Interviewer: The target is an acyl carrier protein from Nocardia, possibly just one domain of it. The site is a stretch of helices and loops that mixes hydrophobic, polar and charged side chains, and the binder is an antibody Fv.

The target sequence is: MSIVRDLLAEITRMPDFVSEVNSSENLVFAGVNSGDLIRLIAEIEKRYRTAIPADRVETLATISDFEALIVSLEKGHDSQCG

The starting design is: VH: QVQLVQSGAEVKKPGSSVKVSCKASGGTYSNNIISWVRQAPGQGLEWMGWINTRRGRTNYAQKFQGRVIITADESSNTAYMELNSLKSEDTAVYYCAKLIISLVYLGSVITLVINVIWGQGTMVTVSS VL: DIVLTQTPLSLPVSLGDQASISCRSSQSLQNSGGYTYLHWYLQKPGQSPKLLIYKTSNRQSGVPDRFSGSGSGTDFTLKISRVEAEDLGVYFCSQLLHNGPETFGAGTKLELK

Modelled complex:
């Protein structure tokens, strides 16, 4: 499930760019501005009704990092659709 | 605290190659960009390229394309810069630098913090 | 390619003076999100460069508040309100837009009169 890419495409308004970014690339270095990353964090917090701890936020740099975050949030939250 | 330690000084003949190492220690970030920058005696700073050490993806300055090879060994946290076909004009101090980009809470606000940590430099002298 | 032009190249001062160093870019350094990736370094003799200011005006941890950065677009300034002996050396501006080449100004040597 690529909710991270869907959210990023919506936030950045650059769906073609987001589809081409490698999941292991640092997003700021790849061209995503920090405001959009901060909005991504806020959208994840909103969707999962949680606050992401500060030490966890500091580790979020790549699409893969955000995907791993979401996996961990879904483990603590019963997924209704699989 | 991130520290970068580079290999020792080298004296090389024209036409040979040099490989400089840069070992990173400390830090817990996912940030994996290592840049290589050189400084000829009495001159300014000249960017050579960078590597994403997690993927091995590189970008080389056009001036060095075809002569420079930047690599990384993730298991030892070490990046390497190899410069081939050395000329006397390549005499310089060679630096590695790690770009650290973090999202950090400052109070209740998430802020982008950038740091760049430099190695101590490696003198490479090219003379006949 | 982006060219950074620093002025002056040499800045003689007395301790306690104010100092001002200019960096001018050949192209705007402001990206589509409004961020400006202009940085300032100090290099003391025999040492590696040390980051002082990132993103135009942000002081790196441990940098005294007598250092300040400002500017936008193509024109940027580093100011030192009261020069101390430990501030002497060569100051470089640099830019690194995302995924692109990094470039540096030629440097400004801050030295005693």
């Amino acid at each position: 499930m690529s909710i991270v890419r869907d959210l990023l495409a919506e936030i950045t308004r650059m769906p073609d760019f987001v589809s081409e970014v490698n999941s292991s690339e640092n997003l700021v270095f790849a061209g995503v501005n920090s405001g959009d990353l901060i909005r991504l964090i806020a959208e994840i917090e909103k969707r999962y009704r949680t606050a992401i701890p500060a030490d966890r936020v500091e580790t979020l740099a790549t699409i893969s990092d955000f995907e791993a975050l979401i996996v961990s949030l879904e483990k603590g939250h019963d997924s209704q659709c699989g | 605290q991130v520290q970068l330690v580079q290999s020792g000084a080298e004296v090389k003949k024209p036409g040979s190659s040099v490989k400089v190492s840069c070992k990173a220690s400390g830090g817990t970030y996912s940030n994996n960009i290592i840049s290589w920058v050189r400084q000829a005696p009495g001159q300014g700073l000249e960017w050579m390229g960078w590597i994403n050490t997690r993927r091995g993806r590189t970008n080389y300055a056009q001036k060095f394309q075809g002569r420079v090879i930047i690599t990384a060994d993730e298991s030892s946290n070490t990046a390497y810069m190899e410069l081939n076909s050395l000329k006397s004009e390549d005499t310089a101090v060679y630096y590695c630098a790690k770009l650290i980009i973090s999202l950090v809470y400052l109070g209740s606000v998430i802020t982008l913090v950038i740091n760049v940590i430099w190695g101590q430099g490696t003198m490479v002298t090219v003379s006949s | 390619d982006i060219v950074l032009t620093q002025t002056p190249l040499s800045l003689p001062v007395s301790l306690g003076d104010q100092a001002s160093i200019s960096c001018r870019s050949s192209q705007s350094l402001q990206n589509s999100g409004g961020y400006t990736y202009l940085h300032w370094y100090l290099q003391k003799p025999g040492q590696s460069p040390k980051l002082l200011i990132y993103k135009t005006s942000n002081r790196q941890s441990g940098v005294p508040d007598r250092f300040s950065g400002s500017g936008s677009g193509t024109d940027f300034t580093l100011k030192i309100s009261r020069v101390e002996a430990e501030d002497l050396g060569v100051y470089f501006c640099s830019q690194l837009l995302h995924n692109g080449p990094e470039t540096f100004g030629a440097g400004t040597k801050l030295e005693l009169k």

How should we read the mutations?

Designer: HC and LC mark the binder's heavy and light chains, and numbering is sequential along each chain. Every structure and outcome here is computed from a model of the interface rather than measured. Each round starts from the best design so far, the parent.

Interviewer: Imagine changing only LC tyrosine 37 to arginine, in CDR-L1. How does affinity compare?

Designer: Predicted affinity is far lower. The tyrosine only grazes target Val28, yet with arginine the model finds no reliable binding pose. A charge may be poorly tolerated there, though that faint contact explains little.

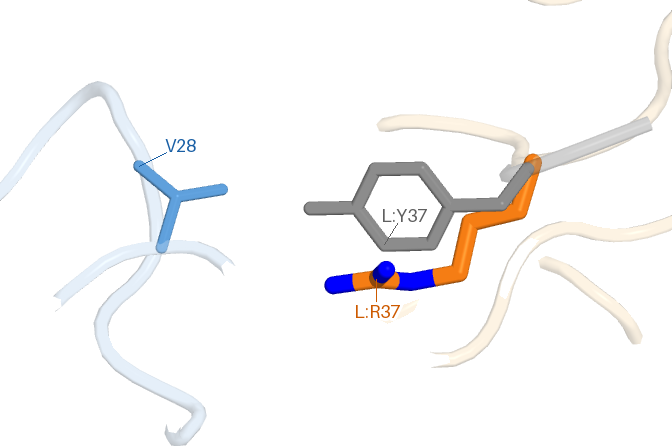
LC tyrosine 37 to arginine, overlaid on the parent's pose near target Val28, with the old side chain gray, the new one orange and the target's residues blue. Here and below, any dashes link polar atoms that lie close in one sampled model; the text follows the consensus of the predictions, so the two can differ.

Interviewer: How does HC leucine 103 to proline, in CDR-H3, alter recognition?

Designer: Predicted recognition worsens sharply. Leucine rests against target Leu37, while the variant has no dependable pose. Proline restricts the backbone and may distort the loop.

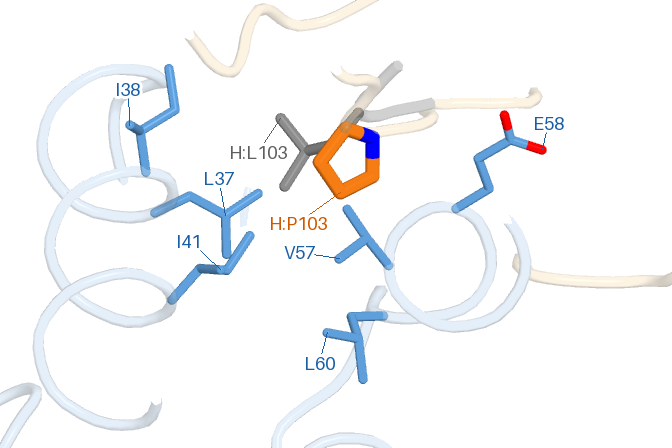
HC leucine 103 to proline, with target Leu37, Ile38, Ile41 and Val57.

Interviewer: Take LC tyrosine 35 to phenylalanine, LC tyrosine 37 to leucine and LC asparagine 99 to lysine. Does the complex tighten or loosen?

Designer: The modelled complex loosens greatly. In the parent, the tyrosines meet target Asn33 and, faintly, Val28, while LC Asn99 in CDR-L3 hydrogen-bonds to the backbone of target Phe29 and Ala30. The variant cannot be placed with confidence, and no single mutation can be blamed.

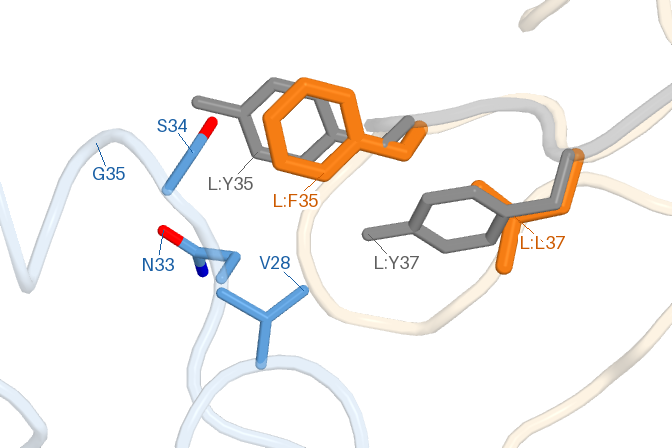
LC tyrosine 35 to phenylalanine and tyrosine 37 to leucine, overlaid on the parent's pose near target Val28 and Asn33.

Interviewer: What do you expect HC tyrosine 105 to arginine, in CDR-H3, to do to binding?

Designer: I expect it to strengthen binding, and this variant becomes the parent. Arginine keeps the tyrosine's packing against target Ala54 and Val57, and adds a salt bridge to Glu45 and a hydrogen bond to the Ile52 backbone. Its long stem and charged tip seem to suit a hydrophobic patch with an acidic edge. That apparently outweighs packing lost elsewhere, between HC Val104 and target Glu58, HC Ile110 and target Val57, and LC His98 and target Phe29.

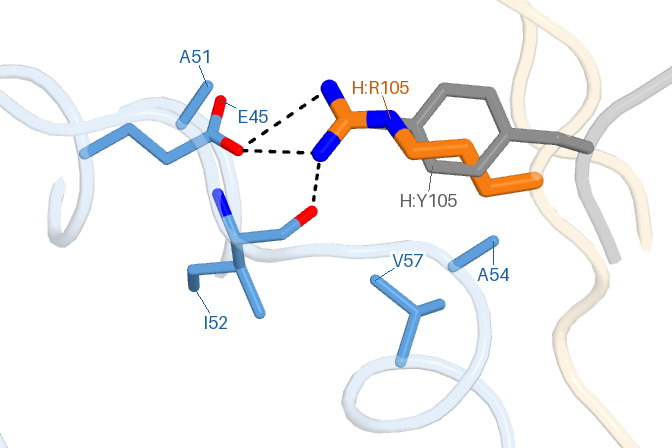
HC tyrosine 105 to arginine, with target Glu45, Ile52, Ala54 and Val57.

Interviewer: Is HC asparagine 31 to serine, in CDR-H1, an improvement or a regression?

Designer: Neither; it is predicted to perform on par. In this parent the asparagine only brushes target Asn26, and serine, another small polar residue, does likewise. Asparagine stays.

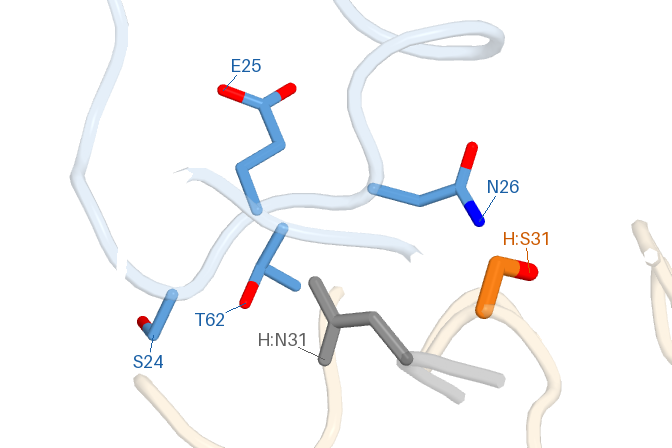
HC asparagine 31 to serine, with target Ser24, Glu25 and Asn26.

Interviewer: Does HC arginine 105 to leucine undermine what the parent does well?

Designer: Yes, predicted binding is weaker. Leucine still meets target Ala54, but gives up the Glu45 salt bridge, the Ile52 hydrogen bond and the Val57 packing. Hydrophobicity alone seems insufficient here, so arginine stays.

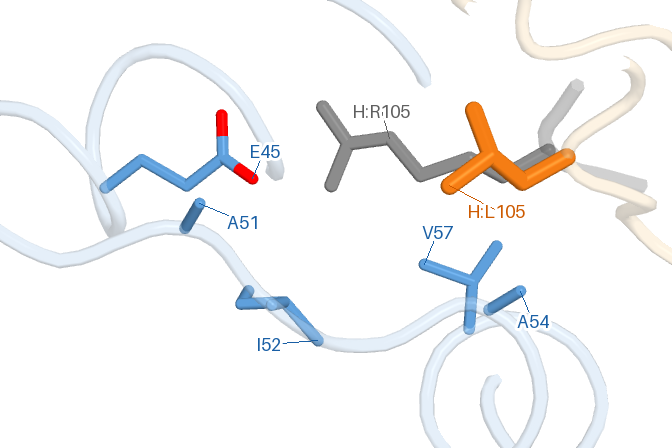
HC arginine 105 to leucine, with target Glu45, Ile52, Ala54 and Val57.

Interviewer: Suppose the only difference is HC threonine 111 to tyrosine, in CDR-H3. How does affinity compare?

Designer: Predicted affinity is higher, and HC Tyr111 joins HC Arg105 in the parent. Threonine has no consistent target contact, and tyrosine only just reaches target Ile38. The ring might support the loop's shape, but the contacts do not explain the gain.

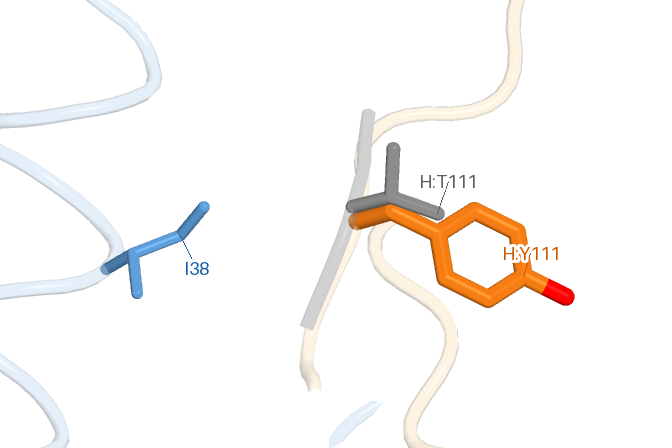
HC threonine 111 to tyrosine, with target Ile38.

Interviewer: How does recognition change with HC leucine 99 to valine, HC valine 104 to tryptophan and HC leucine 112 to threonine, all in CDR-H3?

Designer: It becomes much worse in the model. HC Val99 still meets target Phe29, and HC Trp104 lies against target Glu58, which valine only skims. But HC Thr112 trades leucine's packing against target Val28 and Ser34 for a faint touch on Ser34. The pose also shifts, and HC Trp50 leaves target Phe29. The mutations' separate effects are unknown, and none is kept.

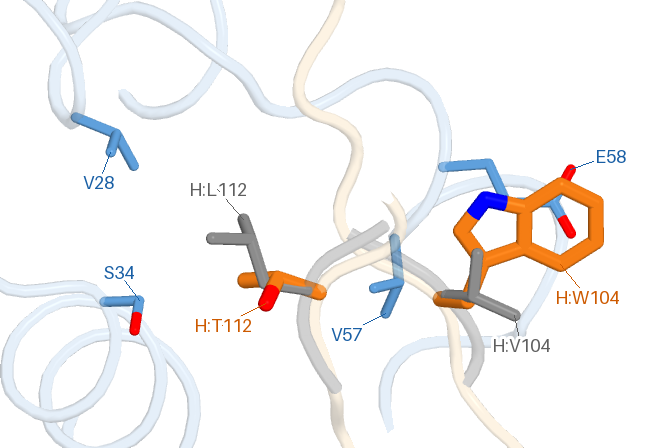
HC leucine 112 to threonine and valine 104 to tryptophan, with target Val28, Ser34, Val57 and Glu58.

Interviewer: What should HC serine 102 to glutamine, in the same loop, do to binding strength?

Designer: Probably nothing, by the prediction. Serine has no stable contact, whereas the longer glutamine reaches target Glu58. An added contact need not bring a gain, and the parent keeps serine.

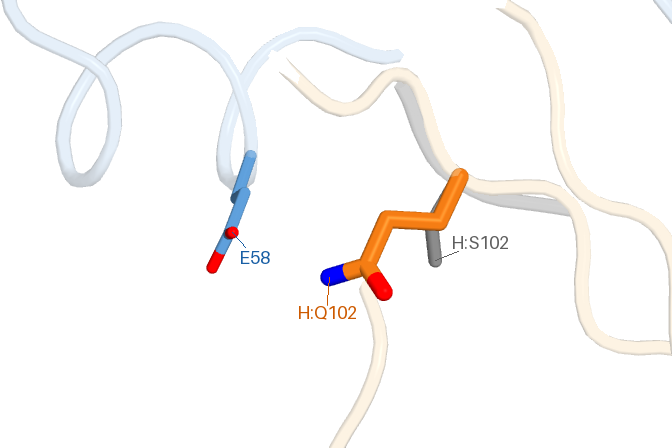
HC serine 102 to glutamine, with target Glu58.

Interviewer: Consider HC isoleucine 110 to leucine, LC serine 32 to glycine and LC glycine 33 to alanine. Improvement or regression?

Designer: A large predicted regression. In CDR-H3, HC Leu110 keeps contact with target Ile38 and Ile41 and adds Val57, while both CDR-L1 positions lose their light touch on target Asn33. Those changes hardly explain the drop. Moving a glycine or changing side-chain branching may alter loop shape, but this round isolates neither.

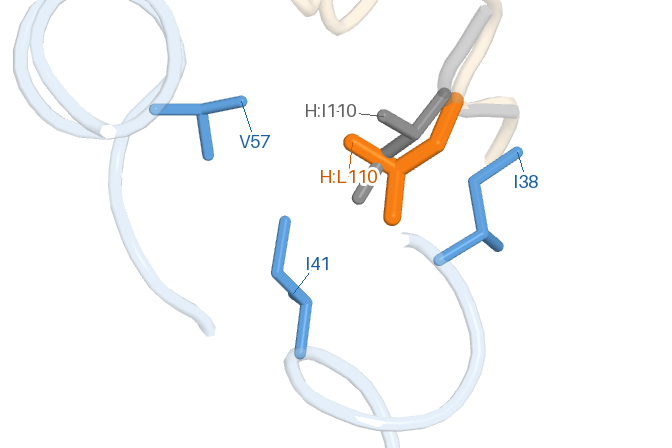
HC isoleucine 110 to leucine, with target Ile38, Ile41 and Val57.

Interviewer: Do HC arginine 54 to lysine, HC leucine 103 to methionine and HC arginine 105 to lysine together undermine the parent?

Designer: Yes, severely, in the prediction. HC Lys54, in CDR-H2, only skims target Ser24, where arginine packs. HC Met103 meets target Ile41 instead of Leu37. HC Lys105 retains arginine's contacts, and HC Asn31 gains packing against target Asn26. The altered fit at HC 54 or 103 may be responsible, but that is only an inference.

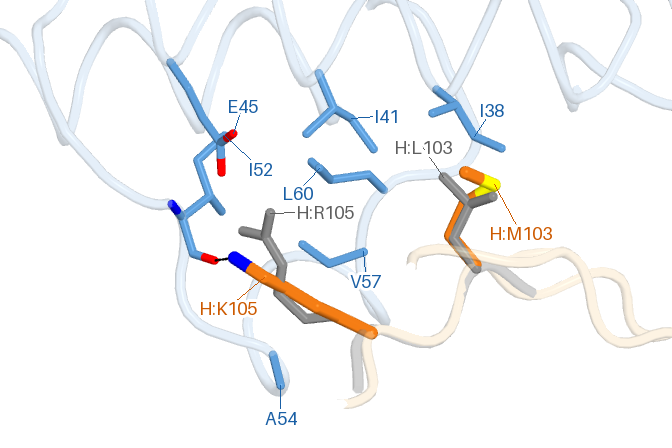
HC arginine 105 to lysine and leucine 103 to methionine, with target Ile41, Glu45, Ile52 and Val57.

Interviewer: Picture HC arginine 105 to glutamate with LC glycine 33 to glutamine and LC tyrosine 35 to leucine. How does affinity compare?

Designer: Predicted affinity is far lower, and no trustworthy pose emerges. In the parent, LC Gly33 brushes target Asn33, LC Tyr35 rests on target Gly35, and HC Arg105 pairs with target Glu45. Glutamate would plausibly repel that acid, although the LC mutations may also contribute.

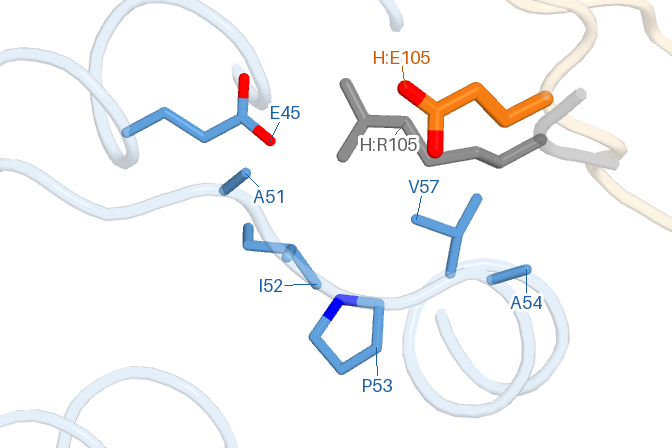
HC arginine 105 to glutamate, overlaid on the parent's pose near target Glu45, Ile52 and Ala54.

Interviewer: How does HC leucine 112 to aspartate alter recognition?

Designer: Modelled recognition worsens greatly. Aspartate keeps contact with target Ser34 and adds a hydrogen bond to it, but loses leucine's packing against Val28. In this parent, the bond may not repay the cost of drawing a charge out of water.

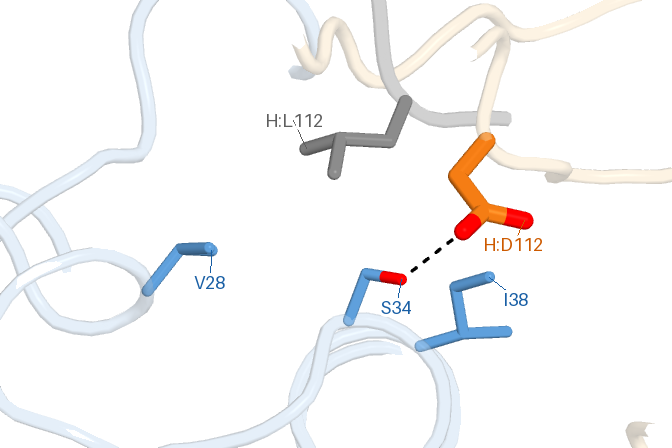
HC leucine 112 to aspartate, with target Val28, Ser34 and Ile38.

Interviewer: Does HC leucine 99 to lysine tighten or loosen the complex?

Designer: It loosens the computed complex a great deal. Lysine lies against target Phe29 as leucine does, but LC His98 loses contact with target Gly31. A charged tip probably fits poorly among the hydrophobic groups around that ring.

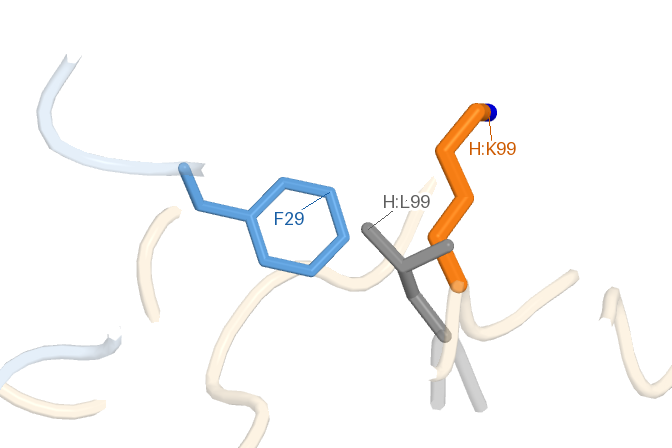
HC leucine 99 to lysine, with target Phe29.

Interviewer: What do you expect from HC leucine 103 to isoleucine?

Designer: Much weaker predicted binding. Isoleucine keeps target Leu37 and adds Ile41 and Val57, yet HC Trp50 and LC Leu96 both lose target Phe29. Branching next to the backbone may change how the loop sits, though the contacts alone do not settle the cause.

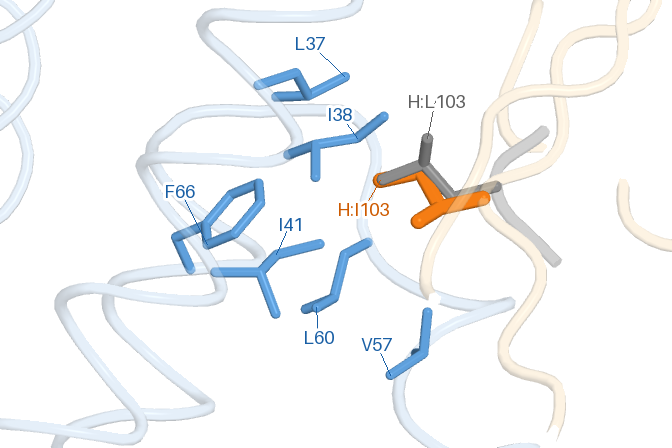
HC leucine 103 to isoleucine, with target Leu37, Ile41 and Val57.

Interviewer: Is the combination of HC arginine 54 to phenylalanine, HC leucine 112 to aspartate and LC leucine 97 to proline an improvement or a regression?

Designer: A predicted improvement, and all three are kept. HC Phe54 spreads across target Asn22, Ser24 and Glu25, where arginine meets only Ser24. HC Asp112 gives up target Val28, hydrogen-bonds to Ser34 and packs against Ser34 and Ile38. LC 97, in CDR-L3, has no lasting target contact before or after.

The pose shifts, and HC Asn31 gains hydrogen bonds to the backbone of target Ser24 and Asn26, plus packing against Glu25. HC Trp50 and LC Leu96 again lose target Phe29, so that loss can be tolerated. Since the aspartate alone is strongly unfavorable, its effect seems to depend on its companions, but neither can be credited separately.

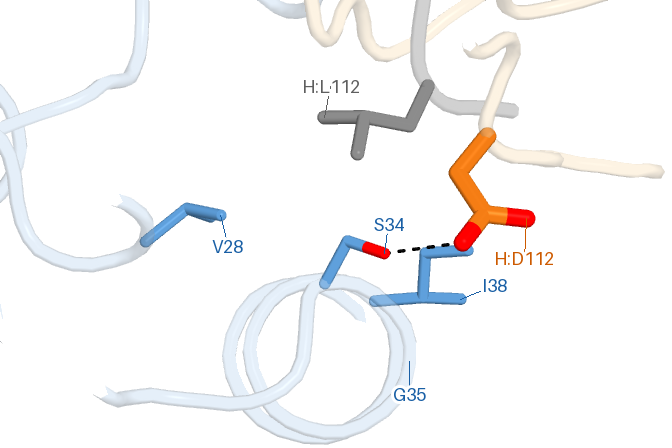
HC leucine 112 to aspartate, with target Val28, Ser34, Gly35 and Ile38.

Interviewer: Which design is best overall?

Designer: The one carrying HC Phe54, Arg105, Tyr111 and Asp112 with LC Pro97. It is predicted to bind far better than the start, with a confidently modelled interface.

Its sequence is: VH: QVQLVQSGAEVKKPGSSVKVSCKASGGTYSNNIISWVRQAPGQGLEWMGWINTFRGRTNYAQKFQGRVIITADESSNTAYMELNSLKSEDTAVYYCAKLIISLVRLGSVIYDVINVIWGQGTMVTVSS VL: DIVLTQTPLSLPVSLGDQASISCRSSQSLQNSGGYTYLHWYLQKPGQSPKLLIYKTSNRQSGVPDRFSGSGSGTDFTLKISRVEAEDLGVYFCSQLPHNGPETFGAGTKLELK

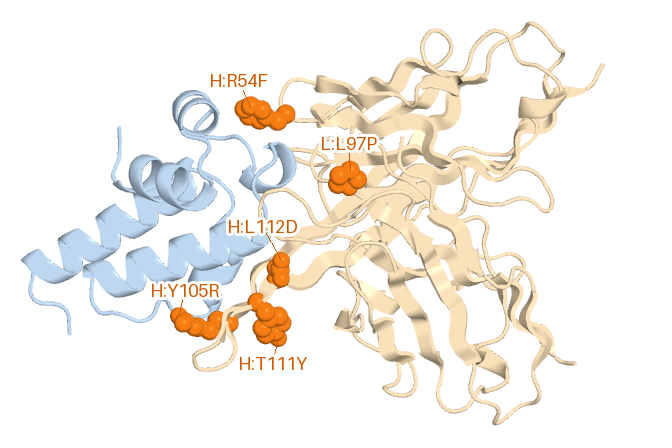
The whole final complex, with the target pale blue, the binder pale orange and side chains that differ from the start as orange spheres.

Interviewer: What does this target want from a binder?

Designer: The predictions favor a largely hydrophobic CDR-H3, with HC Leu99 and Ile101 against target Phe29, HC Leu103 against target Leu37 and Ile38, and HC Ile110 against target Ile38, Ile41 and Val57. They favor arginine at HC 105, combining packing with a salt bridge to target Glu45, and tyrosine at HC 111 for less clear reasons.

Around that core, the best model places aromatic HC Phe54, hydrogen-bonding HC Asn31 and positive HC Arg57 at the target loop around Glu25. LC Tyr35 and Tyr37 supply hydrogen bonds to target Asp36 and Asn33, respectively.

The predictions argue against lysine at HC 99, arginine at LC 37, losing the positive charge at HC 105, and replacing HC Leu103, even with isoleucine. At HC 112 they favor leucine over aspartate as a lone change, and support aspartate only in the company of HC Phe54 and LC Pro97.